Sequence variants of a nanobody against a DUF1433 protein

The target was a DUF1433 domain-containing protein from Bacillaceae.

Target sequence: MNQQTYDDETIQKAMETAESYLKNNYKDIQSVEFDDKDFTSPMGGFLVTGKINGTAKFSVSMDNNFRVGSLGRGHGFPEEKDECKDKTCDY

Starting nanobody, numbered sequentially along the chain: QLQLVESGGGLVQAGGSMRLSCAASGSIFLYFMGWHRQAPGKQRELVAAIFFRRTYYDDSVKGRFTISRDNTKNTVYLQMNSLKVEDTAVYYCARLRSLGGDALYWGQGTQVTVSS

Predicted structure:
Amino acid sequence: MNQQTYDDETIQKAMETAESYLKNNYKDIQSVEFDDKDFTSPMGGFLVTGKINGTAKFSVSMDNNFRVGSLGRGHGFPEEKDECKDKTCDY
Amino acid sequence: QLQLVESGGGLVQAGGSMRLSCAASGSIFLYFMGWHRQAPGKQRELVAAIFFRRTYYDDSVKGRFTISRDNTKNTVYLQMNSLKVEDTAVYYCARLRSLGGDALYWGQGTQVTVSS
Repeated sequence: MNQQTYDDETIQKAMETAESYLKNNYKDIQSVEFDDKDFTSPMGGFLVTGKINGTAKFSVSMDNNFRVGSLGRGHGFPEEKDECKDKTCDY
Repeated sequence: QLQLVESGGGLVQAGGSMRLSCAASGSIFLYFMGWHRQAPGKQRELVAAIFFRRTYYDDSVKGRFTISRDNTKNTVYLQMNSLKVEDTAVYYCARLRSLGGDALYWGQGTQVTVSS
């Protein structure tokens, strides 16, 4: 129903947060590509989607404070970094 | 900082078309990217910008110029149609602070000359 209600800098921050989360928490993130779609959630926050390394899909959910809530990982997604398995690494 | 290399400039007759390319050394999808131009004796001015699903055009080029990008090639394009003599300038690819904001850095530029 609503079109994008966030300014461009907020959308950019959500995308930067998703990329930073992936790169800091997972091994072998060589490239991150974002889907060409609206990442805003009707209930607030963001669901940022795309592919890493040209192949493995991701979906990163986060709230309006840019705290990542979940990661959906497609087939072939790299392993989490060893030091991040017990506690999410900073991002 | 990305390396930005412009190409595609040259001489074209008024009313003609030209496509500029800006090859970036890495991913551009996350960034505000755009084109500035500088005509002789004038200040550099923003012509067009793109970020994600949004674009900006200066009023002097709306309907004639189209900015686009190919994320798989890390390349930004400026399609220029219905060119006018006043479009003559050096065109610079730039990473921008925002769609309407200042450039953070630019490439070396490519000359576009429109003859009558």

All structures and binding effects described here were computed, and none was measured in an experiment.

Round 1 tested R53A in the nanobody's CDR2, and computed binding went down sharply. R53 had formed a salt bridge with target D36, hydrogen-bonded to its backbone and rested against target K37. Alanine has neither the charge nor the reach to engage this acidic loop in that way, which may explain the loss, although the variant could not be placed reliably on the target. The starting design remained the reference, meaning the best design so far, on which each new mutation was made.

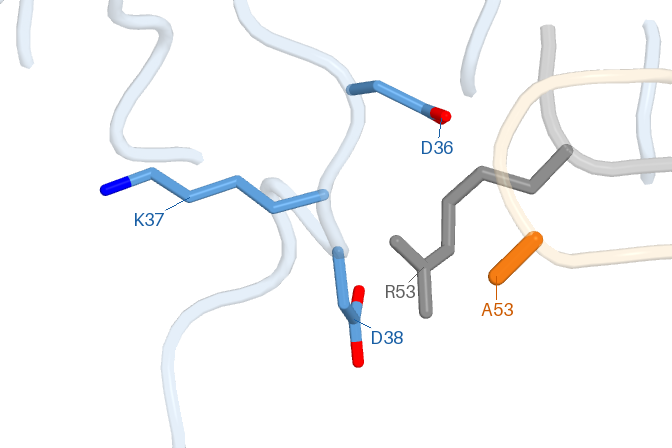
R53A near target D36, K37 and D38, with the old side chain in gray, the new one in orange and target residues in blue. Only one of the repeated predictions is pictured each time, with dashes for its possible hydrogen bonds; a bond that most other predictions lack is treated as absent in the text.

In round 2, F29S in CDR1 was predicted to improve binding. F29 had lain against target M15 and F34, whereas serine only grazed those residues and V32. Elsewhere, binder R53 began packing against target D36. These contacts did not clearly explain the gain, though a smaller residue may have let the loops settle more comfortably. F29S was carried forward.

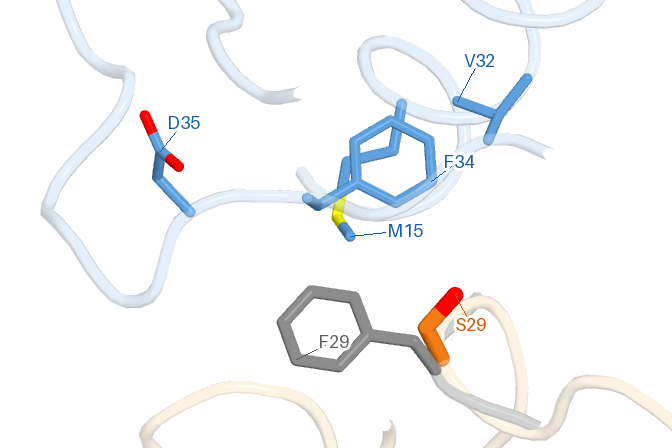
F29S beside target M15, V32, F34 and D35.

Round 3 introduced F52N in CDR2, and the modelled interaction got stronger. The phenyl ring had touched target I11, M15, K37 and F39, while asparagine hydrogen-bonded to the K37 backbone. Binder S29 now packed against target F34 and bonded to its backbone, and binder F51 reached target M15, although R53 lost its salt bridge to target D36. A small amide probably suited the target loop's exposed backbone and let other residues move closer. F52N joined F29S in the reference.

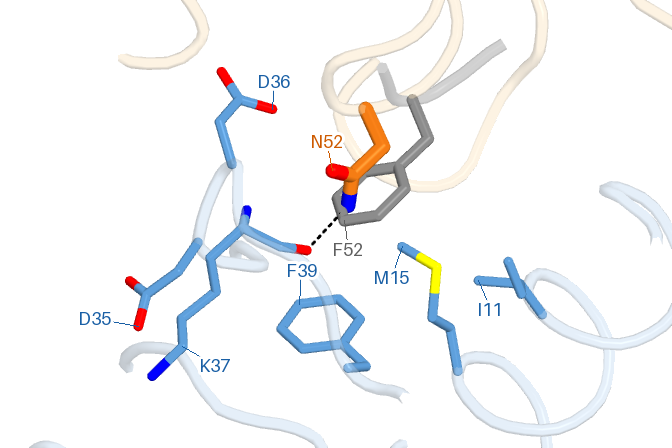
F52N among target I11, M15, D35, D36, K37 and F39.

L30H in CDR1, tried in round 4, gave a large predicted loss. L30 had packed against M15 and E16 of the target helix and F34 of the neighbouring strand. Histidine kept the bond from its own backbone to target Q12 but lost E16. New hydrogen bonds from binder S27 to the target V32 backbone and from binder N71 to target D36 did not compensate. A flat, polar ring likely fitted this greasy patch less well, and L30 stayed.

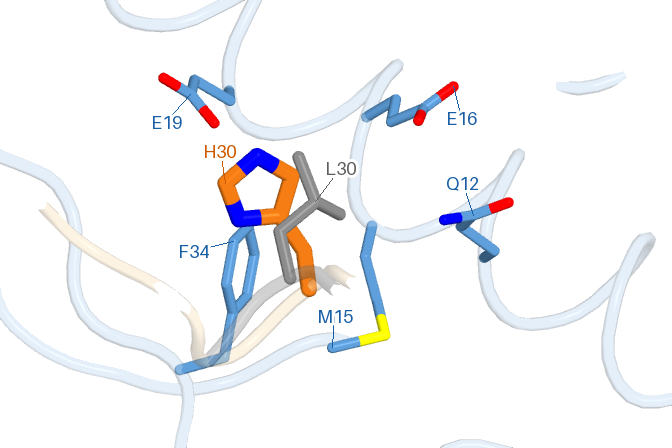
L30H with target Q12, M15, E16, E19 and F34.

Round 5 made the CDR1 mutation F32Y, and computed binding went down. Tyrosine preserved the packing of F32 against target D8 and Q12 and added hydrogen bonds to the backbone of D8 and E9, so the contacts alone did not account for the result. Possibly, stripping water from the hydroxyl and fitting it against the helix cost more than those bonds returned. The reference kept F32.

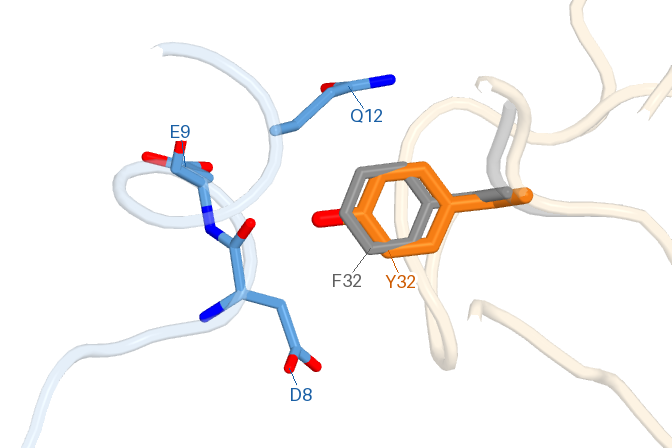
F32Y next to target D8, E9 and Q12.

At the same position, F32N in round 6 was predicted to impair binding severely. Where the ring had covered target D8 and Q12, asparagine merely brushed them. Even polar side chains have carbon-rich stems for a ring to lie on, and the short amide probably offered them too little surface. The mutation was dropped.

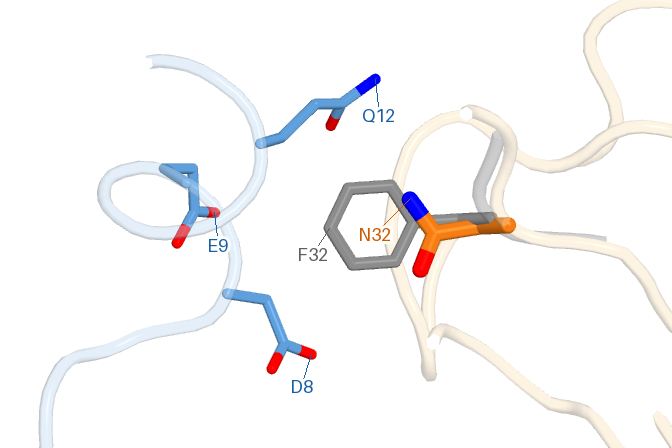
F32N with target D8, E9 and Q12.

With L30Q in round 7, the modelled interaction got weaker. Glutamine retained the backbone hydrogen bond to target Q12 and the contact with F34, but gave up leucine's packing against M15 and E16. Binder N71 again picked up a bond to target D36. Together with L30H, this suggested that the hydrophobic side chain mattered, since the backbone bond survived both changes. Leucine was retained.

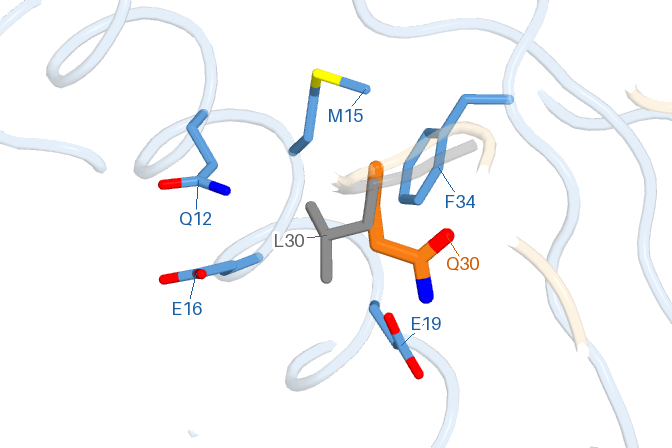
L30Q facing target Q12, M15, E16, E19 and F34.

Round 8 tried F51V in CDR2, which brought a steep predicted loss. F51 had stretched along the target helix, touching D8, I11, Q12 and M15. The valine variant had no dependable bound structure, so its contacts could not be read. Valine is hydrophobic too, but was presumably too short to span successive helical turns. F51 stayed in place.

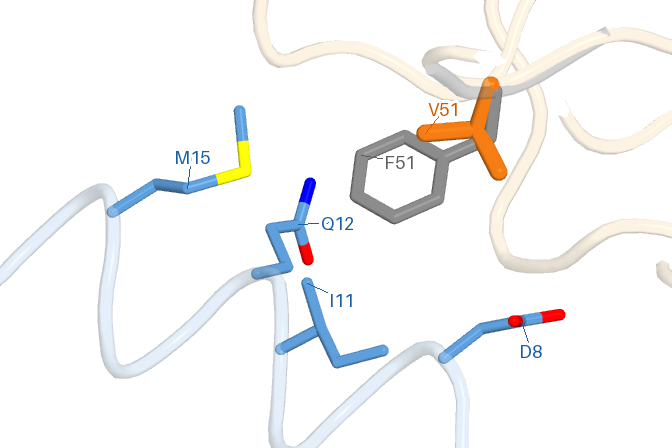
F51V laid onto the reference's pose, with target D8, I11, Q12 and M15.

In round 9, computed binding went down with L99Y in CDR3. Leucine had leaned on target D8, and tyrosine kept that contact while adding a hydrogen bond to the same residue. The contacts left the loss unexplained, although partly burying a charged carboxylate under a larger side chain can be costly. The reference was unchanged.

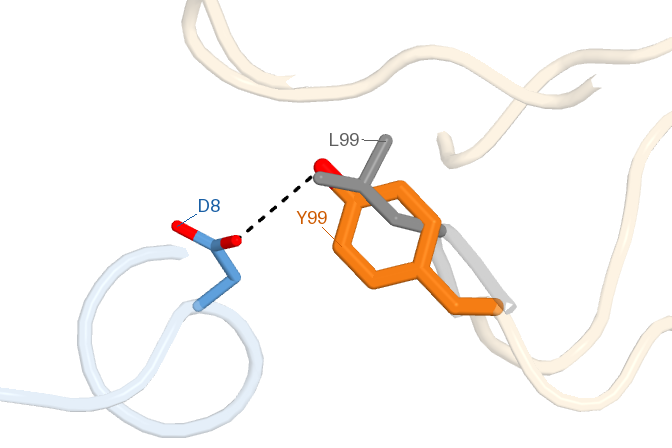
L99Y beside target D8.

Round 10 returned to CDR1 with S29E, and the modelled interaction got much weaker. Like serine, glutamate touched target F34 and bonded to its backbone. Further away, binder F32 gained contact with target E9, but N52 lost its bond to the target K37 backbone, and framework R69 lost a salt bridge it had made with target D36. Extra bulk and negative charge beside an acidic stretch may have shifted the nanobody. S29 was kept.

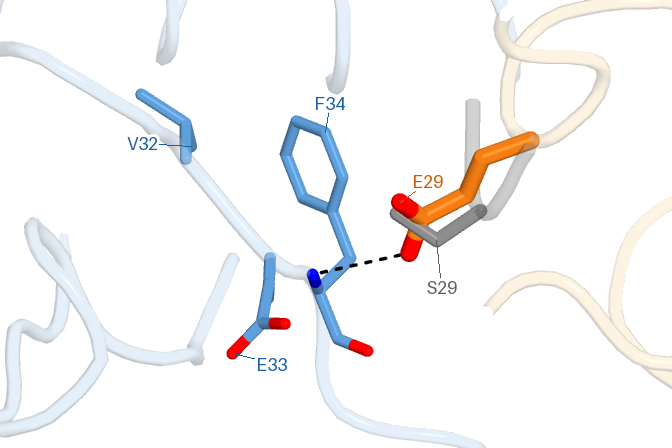
S29E alongside target V32, E33 and F34.

F32V, in round 11, produced a large predicted loss. The ring's packing against target D8 and Q12 disappeared, and valine made no lasting contact with the target. Hydrophobicity was apparently not enough at this CDR1 position without the length to reach the helix. Phenylalanine remained.

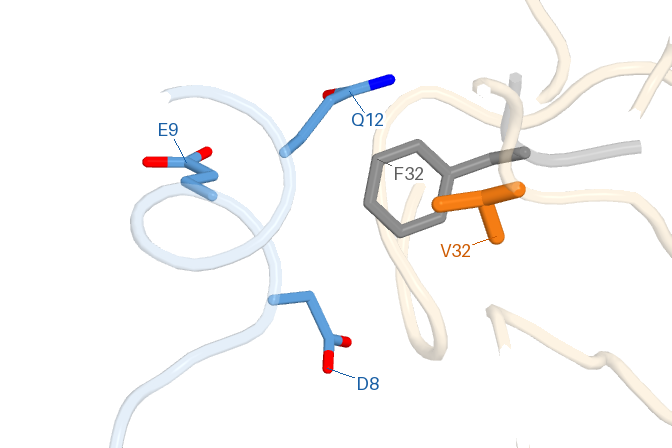
F32V near target D8, E9 and Q12.

Round 12 tested F51L, and computed binding went down a long way. Leucine still met target Q12 and M15 but no longer covered D8 and I11. A hydrogen bond from binder R53 to the target D36 backbone returned without making up the difference. As with valine, the likely problem was that an aliphatic side chain could not match the ring's broad face. The mutation was set aside.

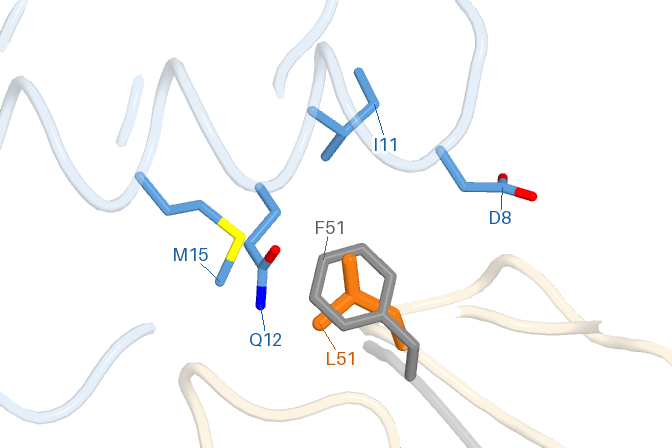
F51L with target D8, I11, Q12 and M15.

In round 13, F32S was predicted to impair binding greatly. Serine lost the contact with target Q12 and only skimmed D8, although the backbone of binder L99 gained a hydrogen bond to D8. Asparagine, valine and serine had each cost more than tyrosine, pointing to the aromatic ring as the important feature here. F32 was again retained.

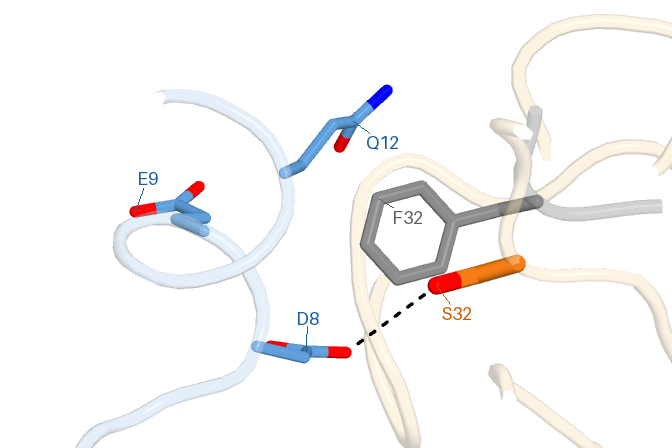
F32S opposite target D8, E9 and Q12.

The modelled interaction got far weaker with S29Y in round 14. Tyrosine lay against target E33 and F34 but lacked serine's hydrogen bond to the F34 backbone, and the salt bridge from binder R69 to target D36 was lost. Phenylalanine, glutamate and tyrosine all ranked below serine, which suggested limited room beside this strand. The reference kept S29.

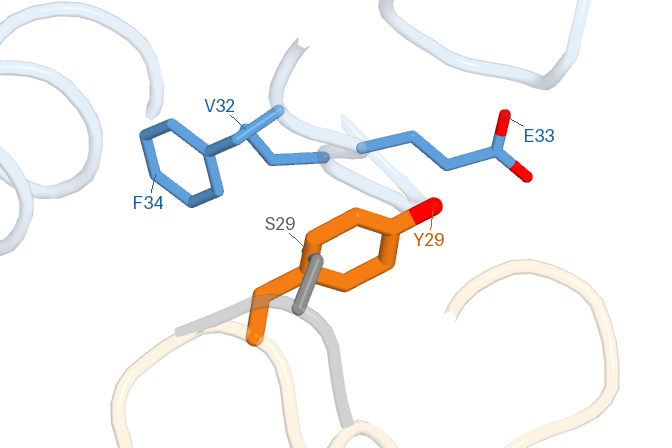
S29Y beside target V32, E33 and F34.

Round 15 tried R54N in CDR2, and computed binding went up sharply. R54 had formed a salt bridge with target D8 and touched I11, whereas asparagine simply hydrogen-bonded to D8. Elsewhere, binder R53 gained a salt bridge with target D38, and framework N71 bonded to target D36. The shorter side chain may have held D8 while letting the nanobody sit better against the acidic loop, so part of the benefit could have been indirect. R54N entered the reference.

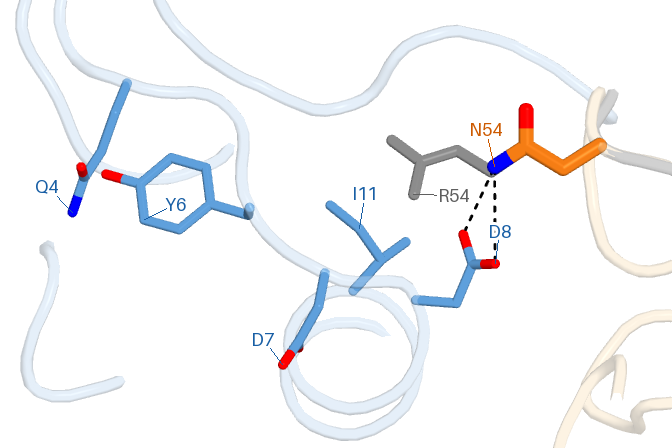
R54N among target Q4, Y6, D7, D8 and I11.

In round 16, F51Y led to a large predicted loss. F51 had still been packed against target D8, I11, Q12 and M15, and adding a hydroxyl left the variant without a trustworthy binding arrangement. With no contacts to inspect, the cause was uncertain, but the site may have had neither room nor a partner for that polar group. The mutation was not kept.

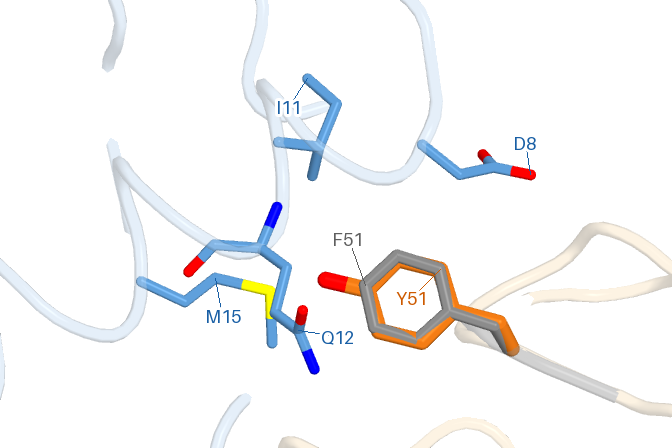
F51Y superimposed on the reference's pose, with target D8, I11, Q12 and M15.

The best design overall was the round 15 variant, carrying F29S, F52N and R54N. Its predicted binding was far stronger than that of the starting nanobody, and its interface was modelled with confidence.

Final sequence: QLQLVESGGGLVQAGGSMRLSCAASGSISLYFMGWHRQAPGKQRELVAAIFNRNTYYDDSVKGRFTISRDNTKNTVYLQMNSLKVEDTAVYYCARLRSLGGDALYWGQGTQVTVSS

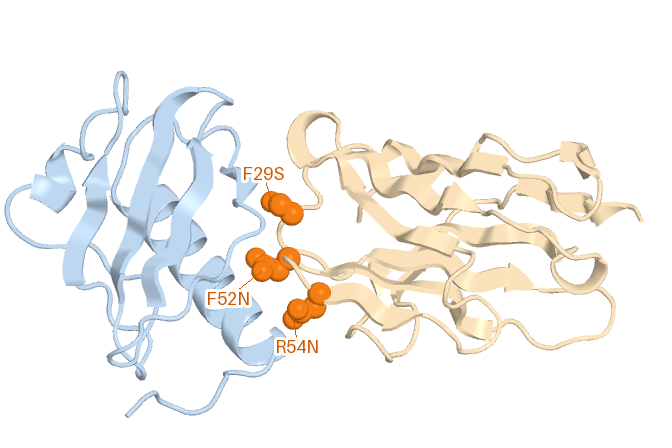
The whole final complex, with the target in pale blue, the nanobody in pale orange and the side chains changed by F29S, F52N and R54N as orange spheres.

Against this target, the predictions favored hydrophobic cover along the helix from D8 to E16. Binder F51 spanned target D8, I11, Q12 and M15, binder F32 lay on D8 and Q12, and binder L30 bridged the helix and target F34. Phenylalanine was preferred to every replacement tried at 32 and 51, including tyrosine, and leucine was preferred to polar residues at 30 and to tyrosine at 99.

Around that core, the predictions favored small polar side chains: serine at 29 for the target F34 backbone, asparagine at 52 for the target K37 backbone, and asparagine at 54 for target D8. The acidic loop appeared to suit a long, positive residue at 53, where arginine ended up paired with target D38. The nanobody's S27 also bonded to the target V32 backbone, and its framework reached target D36 through R69 and N71 and target E33 through N71 and T72, though these positions were never varied.

The changes to avoid, by the same predictions, were shrinking the rings at 32 and 51, truncating R53, and placing a bulky or acidic residue at 29. An added hydrogen bond was a poor guide on its own, since both F32Y and L99Y gained hydrogen bonding while computed binding went down.